The target is the circadian clock protein KaiB from Omnitrophica bacterium.

Target sequence: MSTKTMDTTRFQLTLYIAGESSTSEVAVANLKKIEEAFGEEVSVQVLDIEADPEIAERDGINISPTLVRNQPLPVRKLIGDLSNHEKVIKFLKKE

Starting minibinder sequence: SARRVLNRFLLVLKGMSEELFKFLTKNLPDGRIAIEFKGGKVVVEQLKKDLEEVLEVVKKYEKEKGSSEKTKEMIKELKKLIKEAEEEIKKENQ

Predicted structure:
């Protein structure tokens, strides 16, 4: 039985980008560094809303780049290029 | 409502030129805009902080790059949204 949504990782993050804009490229690079420095297991995916505009509507993303913490609840969103890694990690772990 | 304030804030951000948006991300204190939810509701204190920080950066942009009709309207809208966020905070603290 296939279950595409059976990711049980405690921290689940989605980064929404729009094509290969400079701010999108910076955000992707920063997310890799954030993932490496996170200190816990984290599930990360990157979705390109320029390549698939239906994703933006489905997920309510109006601005890119946007990083969403899907888990743990409640949802948290960060808009920007994620350049301050330490503060991004602190916000994602806050609660 | 706080959700209405958030939606209007996002429209301001979406309306920014690429140049202004890049200026914004370089000049925000934390390099980002943080949206926080609690119990399915927008955390209005964080939203107000974001609004205030963006307002200051747009003002800085005007000082460095010159005022335009677009930036004047953004500043007017951001000031209005800050007042509305203050009202939402008062409602939540009662």
């Amino acid at each position: 039985m296939s279950t595409k949504t059976m990711d049980t990782t405690r921290f689940q993050l989605t980064l929404y980008i729009a094509g290969e804009s400079s701010t999108s490229e910076v955000a992707v690079a920063n997310l890799k560094k954030i993932e490496e420095a996170f200190g816990e297991e984290v599930s990360v995916q990157v979705l390109d809303i320029e390549a698939d505009p239906e994703i933006a509507e489905r997920d309510g993303i109006n601005i890119s780049p946007t990083l969403v913490r899907n888990q743990p609840l409640p949802v948290r969103k960060l808009i920007g290029d994620l350049s301050n890694h330490e503060k991004v990690i602190k916000f994602l772990k806050k609660e | 409502s706080a959700r209405r304030v958030l939606n209007r804030f996002l429209l301001v951000l979406k309306g920014m030129s690429e140049e202004l948006f890049k200026f914004l991300t370089k000049n925000l204190p934390d390099g980002r805009i943080a949206i926080e939810f609690k119990g399915g509701k927008v955390v209005v204190e964080q939203l107000k902080k974001d609004l205030e920080e963006v307002l200051e950066v747009v003002k800085k942009y005007e000082k460095e790059k010159g005022s335009s009709e677009k930036t004047k309207e953004m500043i007017k809208e951001l000031k209005k949204l800050i007042k509305e966020a203050e009202e939402e905070i008062k409602k939540e603290n009662q």

All structures and binding effects described here are computed predictions, not laboratory measurements.

The first mutant changes binder lysine 14 to leucine and is predicted to impair binding severely. Lys14, in the first helix, only grazes target Asn62 and Ile63, yet with leucine the binder cannot be placed reliably. Such light contacts do not explain so large a loss.

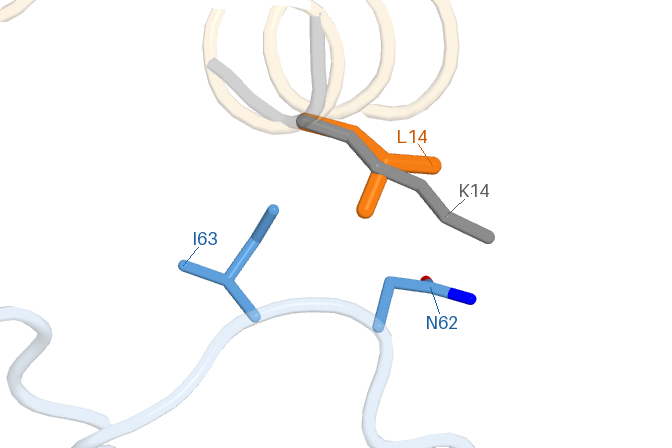
Lysine 14 to leucine, overlaid on the earlier pose near Asn62 and Ile63, with the old side chain gray, the new one orange and target residues blue. The close-ups each come from a single predicted structure, whose polar contacts are dashed; only those that persist from model to model count as bonds in the text.

Changing isoleucine 33 to tyrosine in the starting design is expected to hurt badly. Ile33 lies in the binder's first strand and makes a backbone hydrogen bond with target Ile79. The mutant has no dependable pose. Tyrosine could offer the same backbone bond, so its bulk may be what disrupts the pairing.

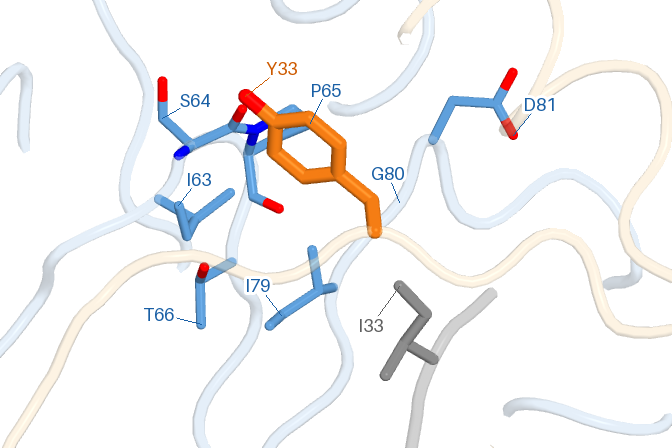
Isoleucine 33 to tyrosine, overlaid on the earlier pose near target Ile63, Pro65 and Ile79.

With leucine 10 to lysine, the modelled interface deteriorates. This first-helix leucine brushes target Asn62, Ile63 and Ile79. A charge may be awkward beside those isoleucines in this design, but the mutant's placement is too uncertain to tell. The starting design remains the current lead.

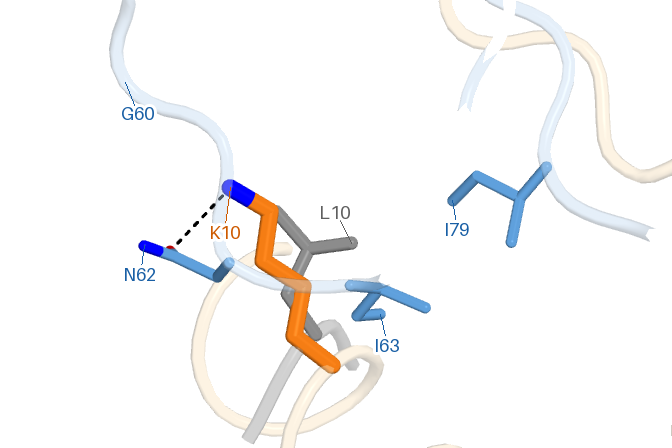
Leucine 10 to lysine, near target Asn62, Ile63 and Ile79.

Threonine 25 to isoleucine, in the second helix, is predicted to improve binding greatly. Both residues rest against target Gly80. Glycine leaves the backbone exposed, and a larger, nonpolar side chain plausibly covers it better without burying a hydroxyl. Although binder Ile35 loses its contact with target Ile79, this mutant becomes the current lead.

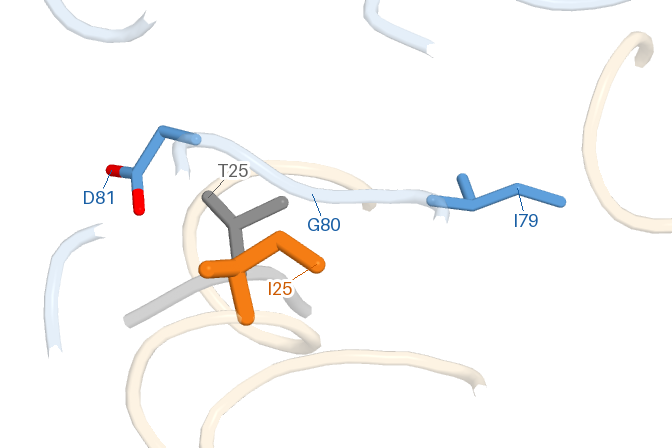
Threonine 25 to isoleucine, beside target Ile79, Gly80 and Asp81.

The next mutant combines leucine 10 to phenylalanine, glutamate 18 to proline, isoleucine 25 to lysine and arginine 32 to glutamine, and the modelled interface deteriorates sharply. In the current lead, these residues respectively touch target Ile63, hydrogen-bond to Ser22, cover Gly80 and lie against Leu78. No convincing pose survives. A proline in a helix and a charge over Gly80 are both suspects, but neither is isolated.

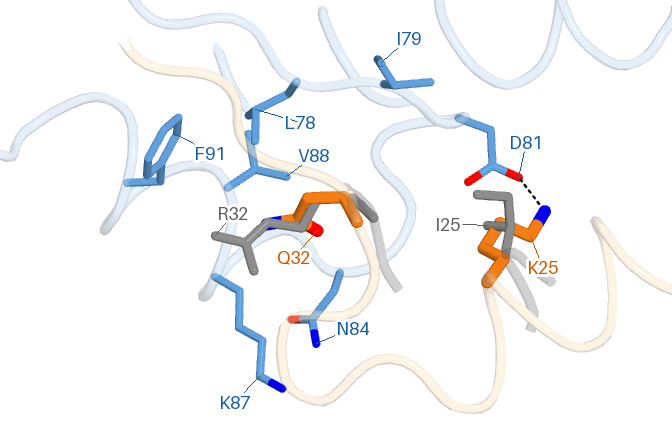
Arginine 32 to glutamine and isoleucine 25 to lysine, with target Leu78, Ile79, Asp81 and Phe91.

Arginine 32 to asparagine is expected to help a great deal. Arginine reaches from the loop before the binder's strand to target Leu78. Asparagine instead hydrogen-bonds to the backbone of target Asp81 and Leu82 and nestles against Leu82. The short amide probably anchors the loop, and it also removes a positive charge near target Lys87. Binder Ile35 stops leaning on target Lys77, but Asn32 joins Ile25 in the current lead.

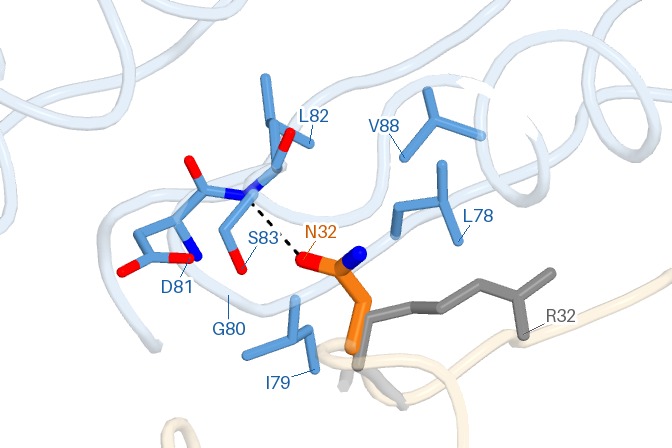
Arginine 32 to asparagine, near target Leu78, Asp81 and Leu82.

Asparagine 7 to aspartate leaves predicted binding about the same. Neither side chain makes a lasting contact with the target from this first-helix position, and the replacement is not kept.

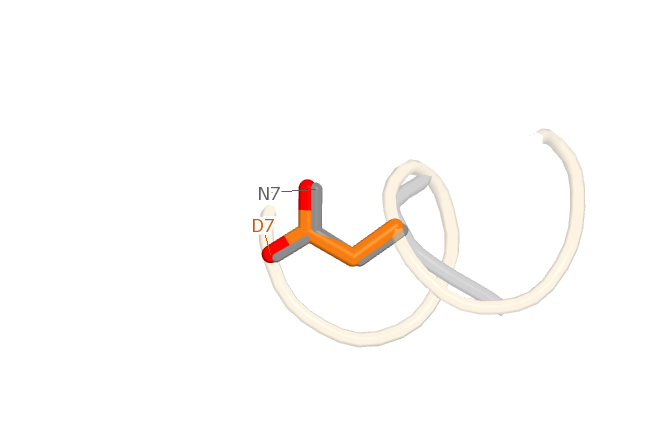
Asparagine 7 to aspartate, with no target residue close enough to draw.

Phenylalanine 37 to alanine is predicted to impair binding heavily. The ring sits in the loop after the strand, against target Val75 and Lys77. Alanine still touches both and even gains a backbone hydrogen bond with Val75, while binder Glu36 loses its salt bridge to target Lys94. The new bond apparently cannot make up for the lost ring and ion pair.

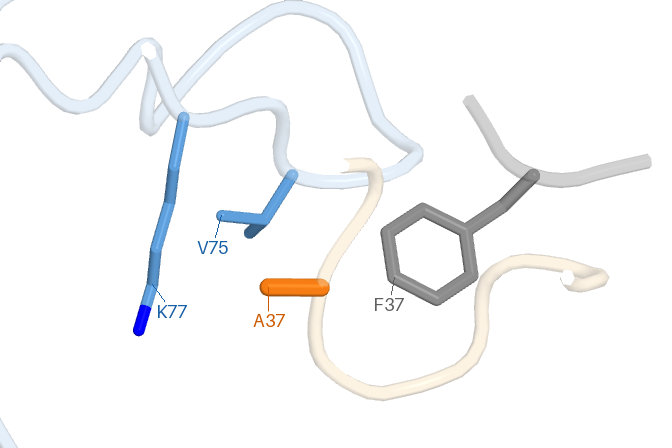
Phenylalanine 37 to alanine beside target Val75 and Lys77, with the old binder overlaid on the new pose.

When arginine 3 goes to glutamate, the modelled interface holds steady. This first-helix position has no stable target contact with either charge. Binder Lys14 takes over from Leu10 against target Ile63, and the current lead stays.

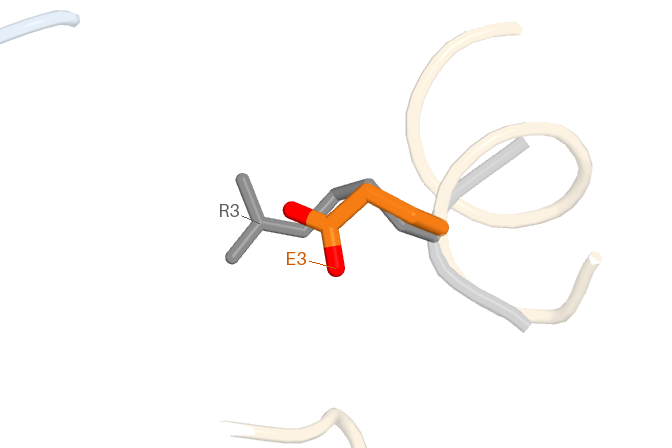
Arginine 3 to glutamate, with no target residue near enough to show.

Phenylalanine 37 to tyrosine is expected to make little difference. The ring still lies on target Val75 and Lys77, so the hydroxyl seems merely tolerated. Binder Lys14 picks up target Ile63 and Asn32 picks up Leu78, with no net benefit, so Phe37 stays.

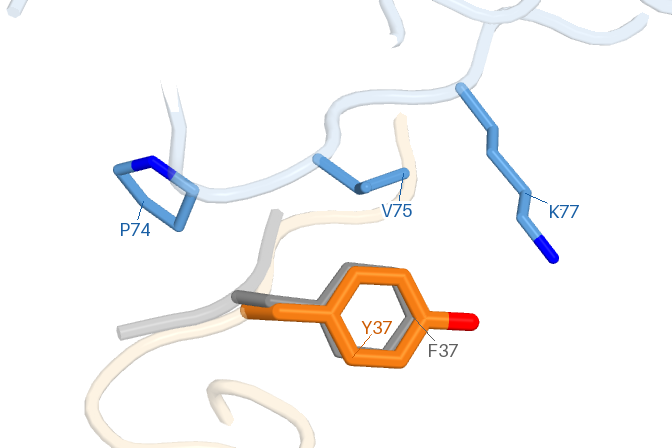
Phenylalanine 37 to tyrosine, beside target Pro74, Val75 and Lys77.

Phenylalanine 37 to leucine is expected to hurt. Leucine gives up target Lys77 and only skims Pro74 and Val75, while binder Lys14 again displaces Leu10 at target Ile63. Hydrophobicity alone seems insufficient here, perhaps because a flat ring lies better along the lysine's aliphatic stem.

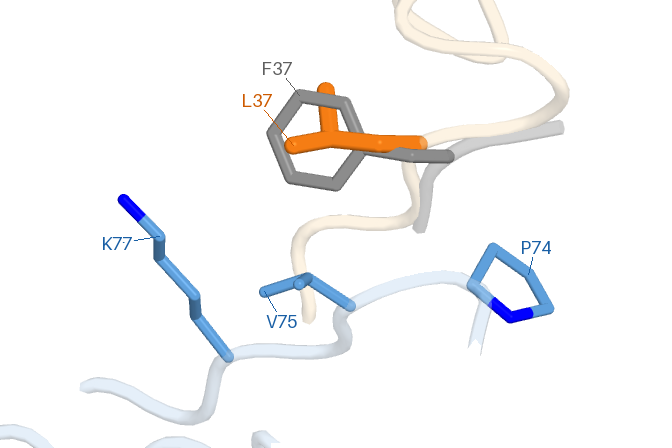
Phenylalanine 37 to leucine, with target Pro74, Val75 and Lys77.

Predicted binding scarcely moves with lysine 22 to tyrosine, in the second helix. The binder trades a hydrogen bond to target Ser22 for packing against Thr23, and its Phe37 slips off target Val75. The exchange looks even, and the current lead keeps its lysine.

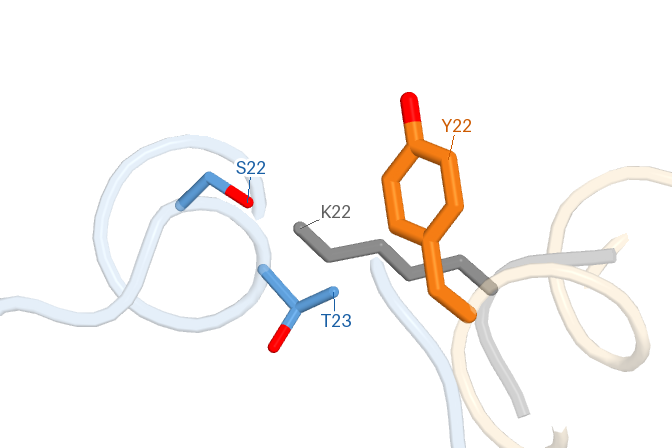
Lysine 22 to tyrosine, next to target Ser22 and Thr23.

Leucine 10 to lysine, now made in the current lead, leaves the modelled interface about as good as before. Lysine keeps the leucine's contact with target Ile63, though its charge comes close to target Lys77. Binder Asn32 gains target Leu78, and Phe37 loses Val75. The replacement is not kept, but its earlier cost evidently depends on the surrounding design.

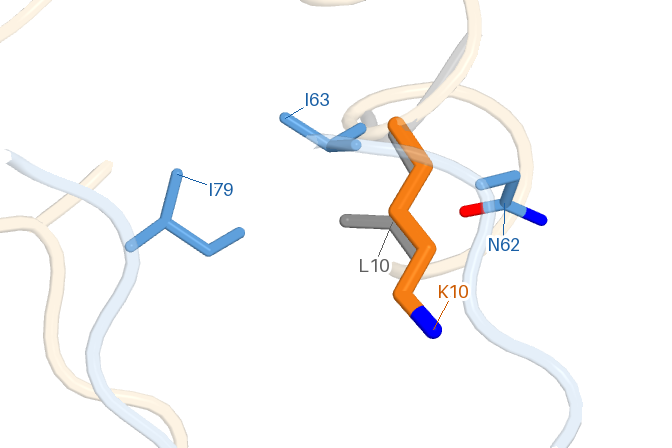
Leucine 10 to lysine, alongside target Asn62, Ile63 and Ile79.

Asparagine 32 to lysine is predicted to impair binding. The hydrogen bonds to the backbone of target Asp81 and Leu82 give way to contacts with Leu78 and Phe91, and binder Phe37 loses target Val75. As with arginine, a long, positive side chain seems a poorer match for this hydrophobic patch bordered by target Lys87.

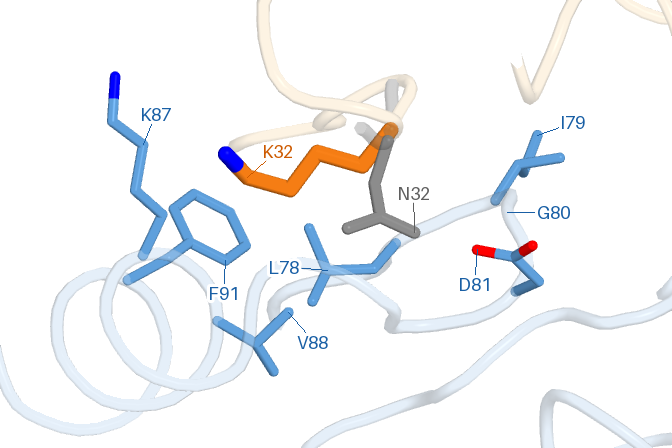
Asparagine 32 to lysine, near target Leu78, Asp81, Lys87 and Phe91.

Phenylalanine 37 to tryptophan is expected neither to help nor to hurt. The larger ring keeps both target Val75 and Lys77, which supports a preference for an aromatic of any size. Phe37 is retained.

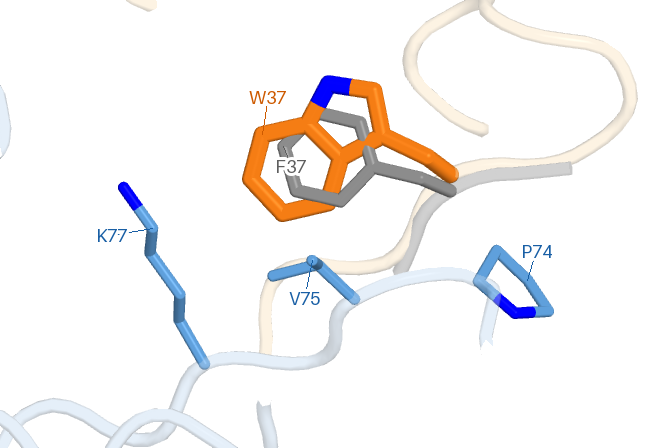
Phenylalanine 37 to tryptophan, beside target Pro74, Val75 and Lys77.

With alanine 34 to arginine, in the strand, predicted binding is essentially unchanged. Alanine touches target Phe91, and arginine reaches Leu78 as well. Binder Asn32 also gains Leu78, and Ile35 regains target Lys77. There is room for a long side chain, but the extra contacts bring no clear benefit, and Ala34 stays.

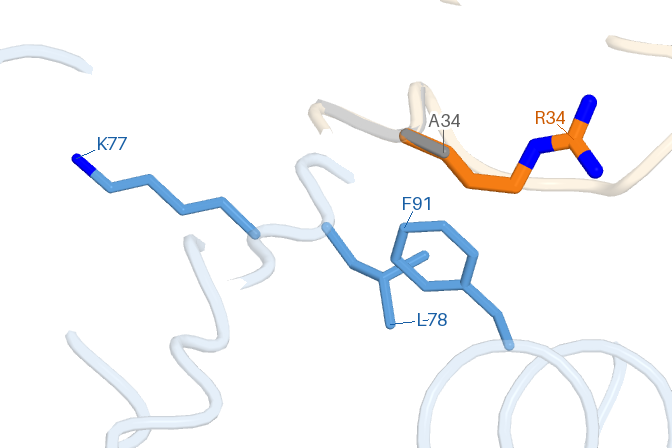
Alanine 34 to arginine, with target Lys77, Leu78 and Phe91.

The modelled interface improves in a mutant combining asparagine 7 to aspartate, glutamate 18 to leucine, asparagine 32 to phenylalanine and aspartate 50 to asparagine. Positions 7 and 50 make no steady target contact before or after, and Leu18, in the second helix, just brushes target Thr23. Phe32 exchanges the asparagine's hydrogen bonds for packing among target Leu78, Lys87, Val88 and Phe91.

Elsewhere, binder Phe21 gains target Pro65 and Ile35 gains Lys77, while Ile25 loses Asp81 and Phe37 loses Val75. Filling the hydrophobic patch with a ring is a plausible source of the gain, though Phe32 is not tested alone. All four replacements pass into the current lead.

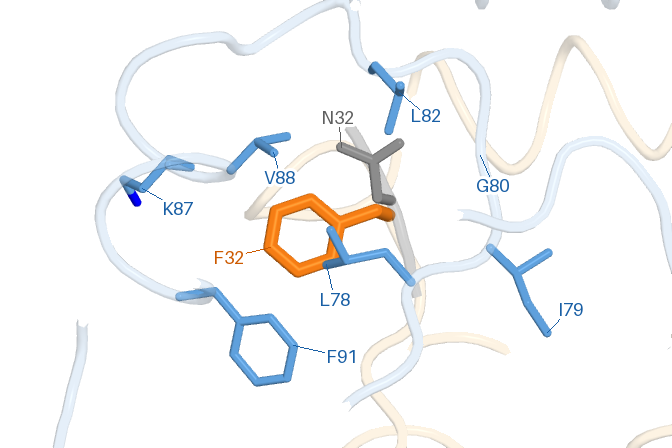
Asparagine 32 to phenylalanine, among target Leu78, Lys87, Val88 and Phe91.

Together, lysine 22 to phenylalanine, aspartate 30 to tyrosine, glutamate 36 to glutamine and phenylalanine 37 to alanine are expected to hurt severely. Phe22 keeps target Thr23 but loses the hydrogen bond to Ser22. In the loop, Tyr30 merely rests on target Lys87, where aspartate forms a salt bridge. Gln36 hydrogen-bonds to target Arg76 but gives up Phe91 and the Lys94 salt bridge.

Ala37 leaves target Lys77 and only grazes Pro74 and Val75, while binder Ile35 gains target Ile79 and Phe21 loses Pro65. Ala37 is costly alone in an earlier lead, and removing acids that face target lysines probably adds to the damage.

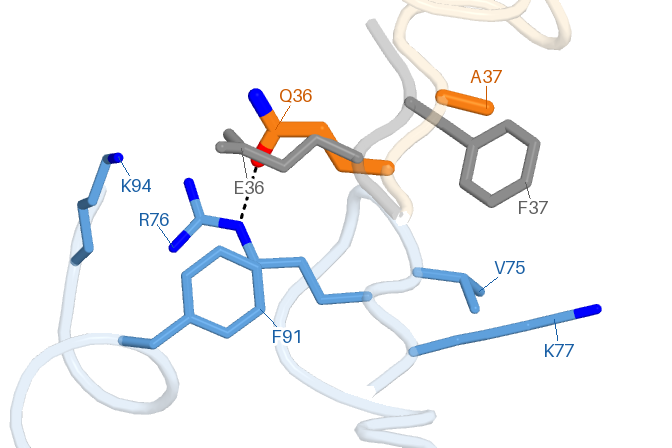
Glutamate 36 to glutamine and phenylalanine 37 to alanine, near target Val75, Arg76, Lys77, Phe91 and Lys94.

Combining phenylalanine 21 to tryptophan, isoleucine 25 to valine, phenylalanine 32 to tryptophan and glutamate 36 to phenylalanine is predicted to impair binding greatly. Trp21, in the second helix, keeps target Ile79 but swaps Pro65 for Ile63. The shorter Val25 leaves Gly80 and hardly reaches Asp81. Trp32 preserves the phenylalanine's contacts, while Phe36 lies against Arg76 and Phe91 without the Lys94 salt bridge. Binder Lys22 also loses target Ser22 and Thr23. Uncovering Gly80 and losing the ion pair may both matter, but the replacements cannot be judged separately.

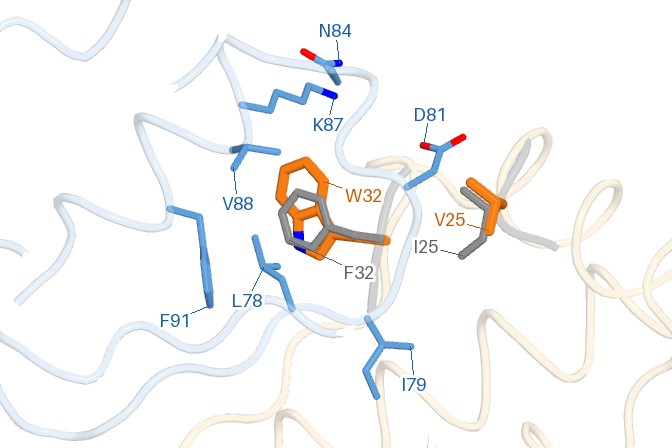
Phenylalanine 32 to tryptophan and isoleucine 25 to valine, with target Leu78, Asp81, Val88 and Phe91.

The best design overall carries Asp7, Leu18, Ile25, Phe32 and Asn50. It is predicted to bind far better than the start, and its interface is modelled with confidence.

Final sequence: SARRVLDRFLLVLKGMSLELFKFLIKNLPDGFIAIEFKGGKVVVEQLKKNLEEVLEVVKKYEKEKGSSEKTKEMIKELKKLIKEAEEEIKKENQ

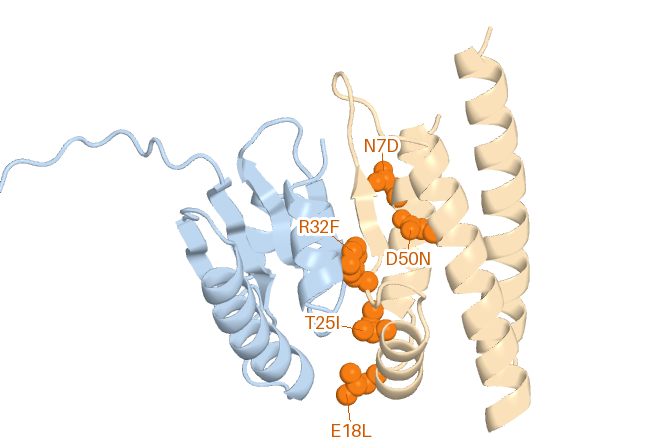
The final complex, with the target pale blue, the binder pale orange and side chains that differ from the start as orange spheres.

The predictions favor a binder whose strand pairs, through Ile33 and Ile35, with the backbone of target Ile79 and Lys77, flanked by hydrophobic side chains. They favor isoleucine at 25 over target Gly80 and an aromatic at 37 against Lys77. Position 32 does well with an asparagine that bonds to the target backbone, and the best design has a phenylalanine there among Leu78, Lys87, Val88 and Phe91.

That design also sets Leu13 and Lys14 against target Ile63, and Phe21 against Pro65 and Ile79. Its Asp30 and Glu36 pair with target Lys87 and Lys94 and look worth keeping, although they are only replaced in combinations. Binder positions 3, 7, 22 and 34 tolerate the single replacements tried. The predictions argue against leucine at 14, tyrosine at 33, a long positive side chain at 32, and alanine or leucine at 37.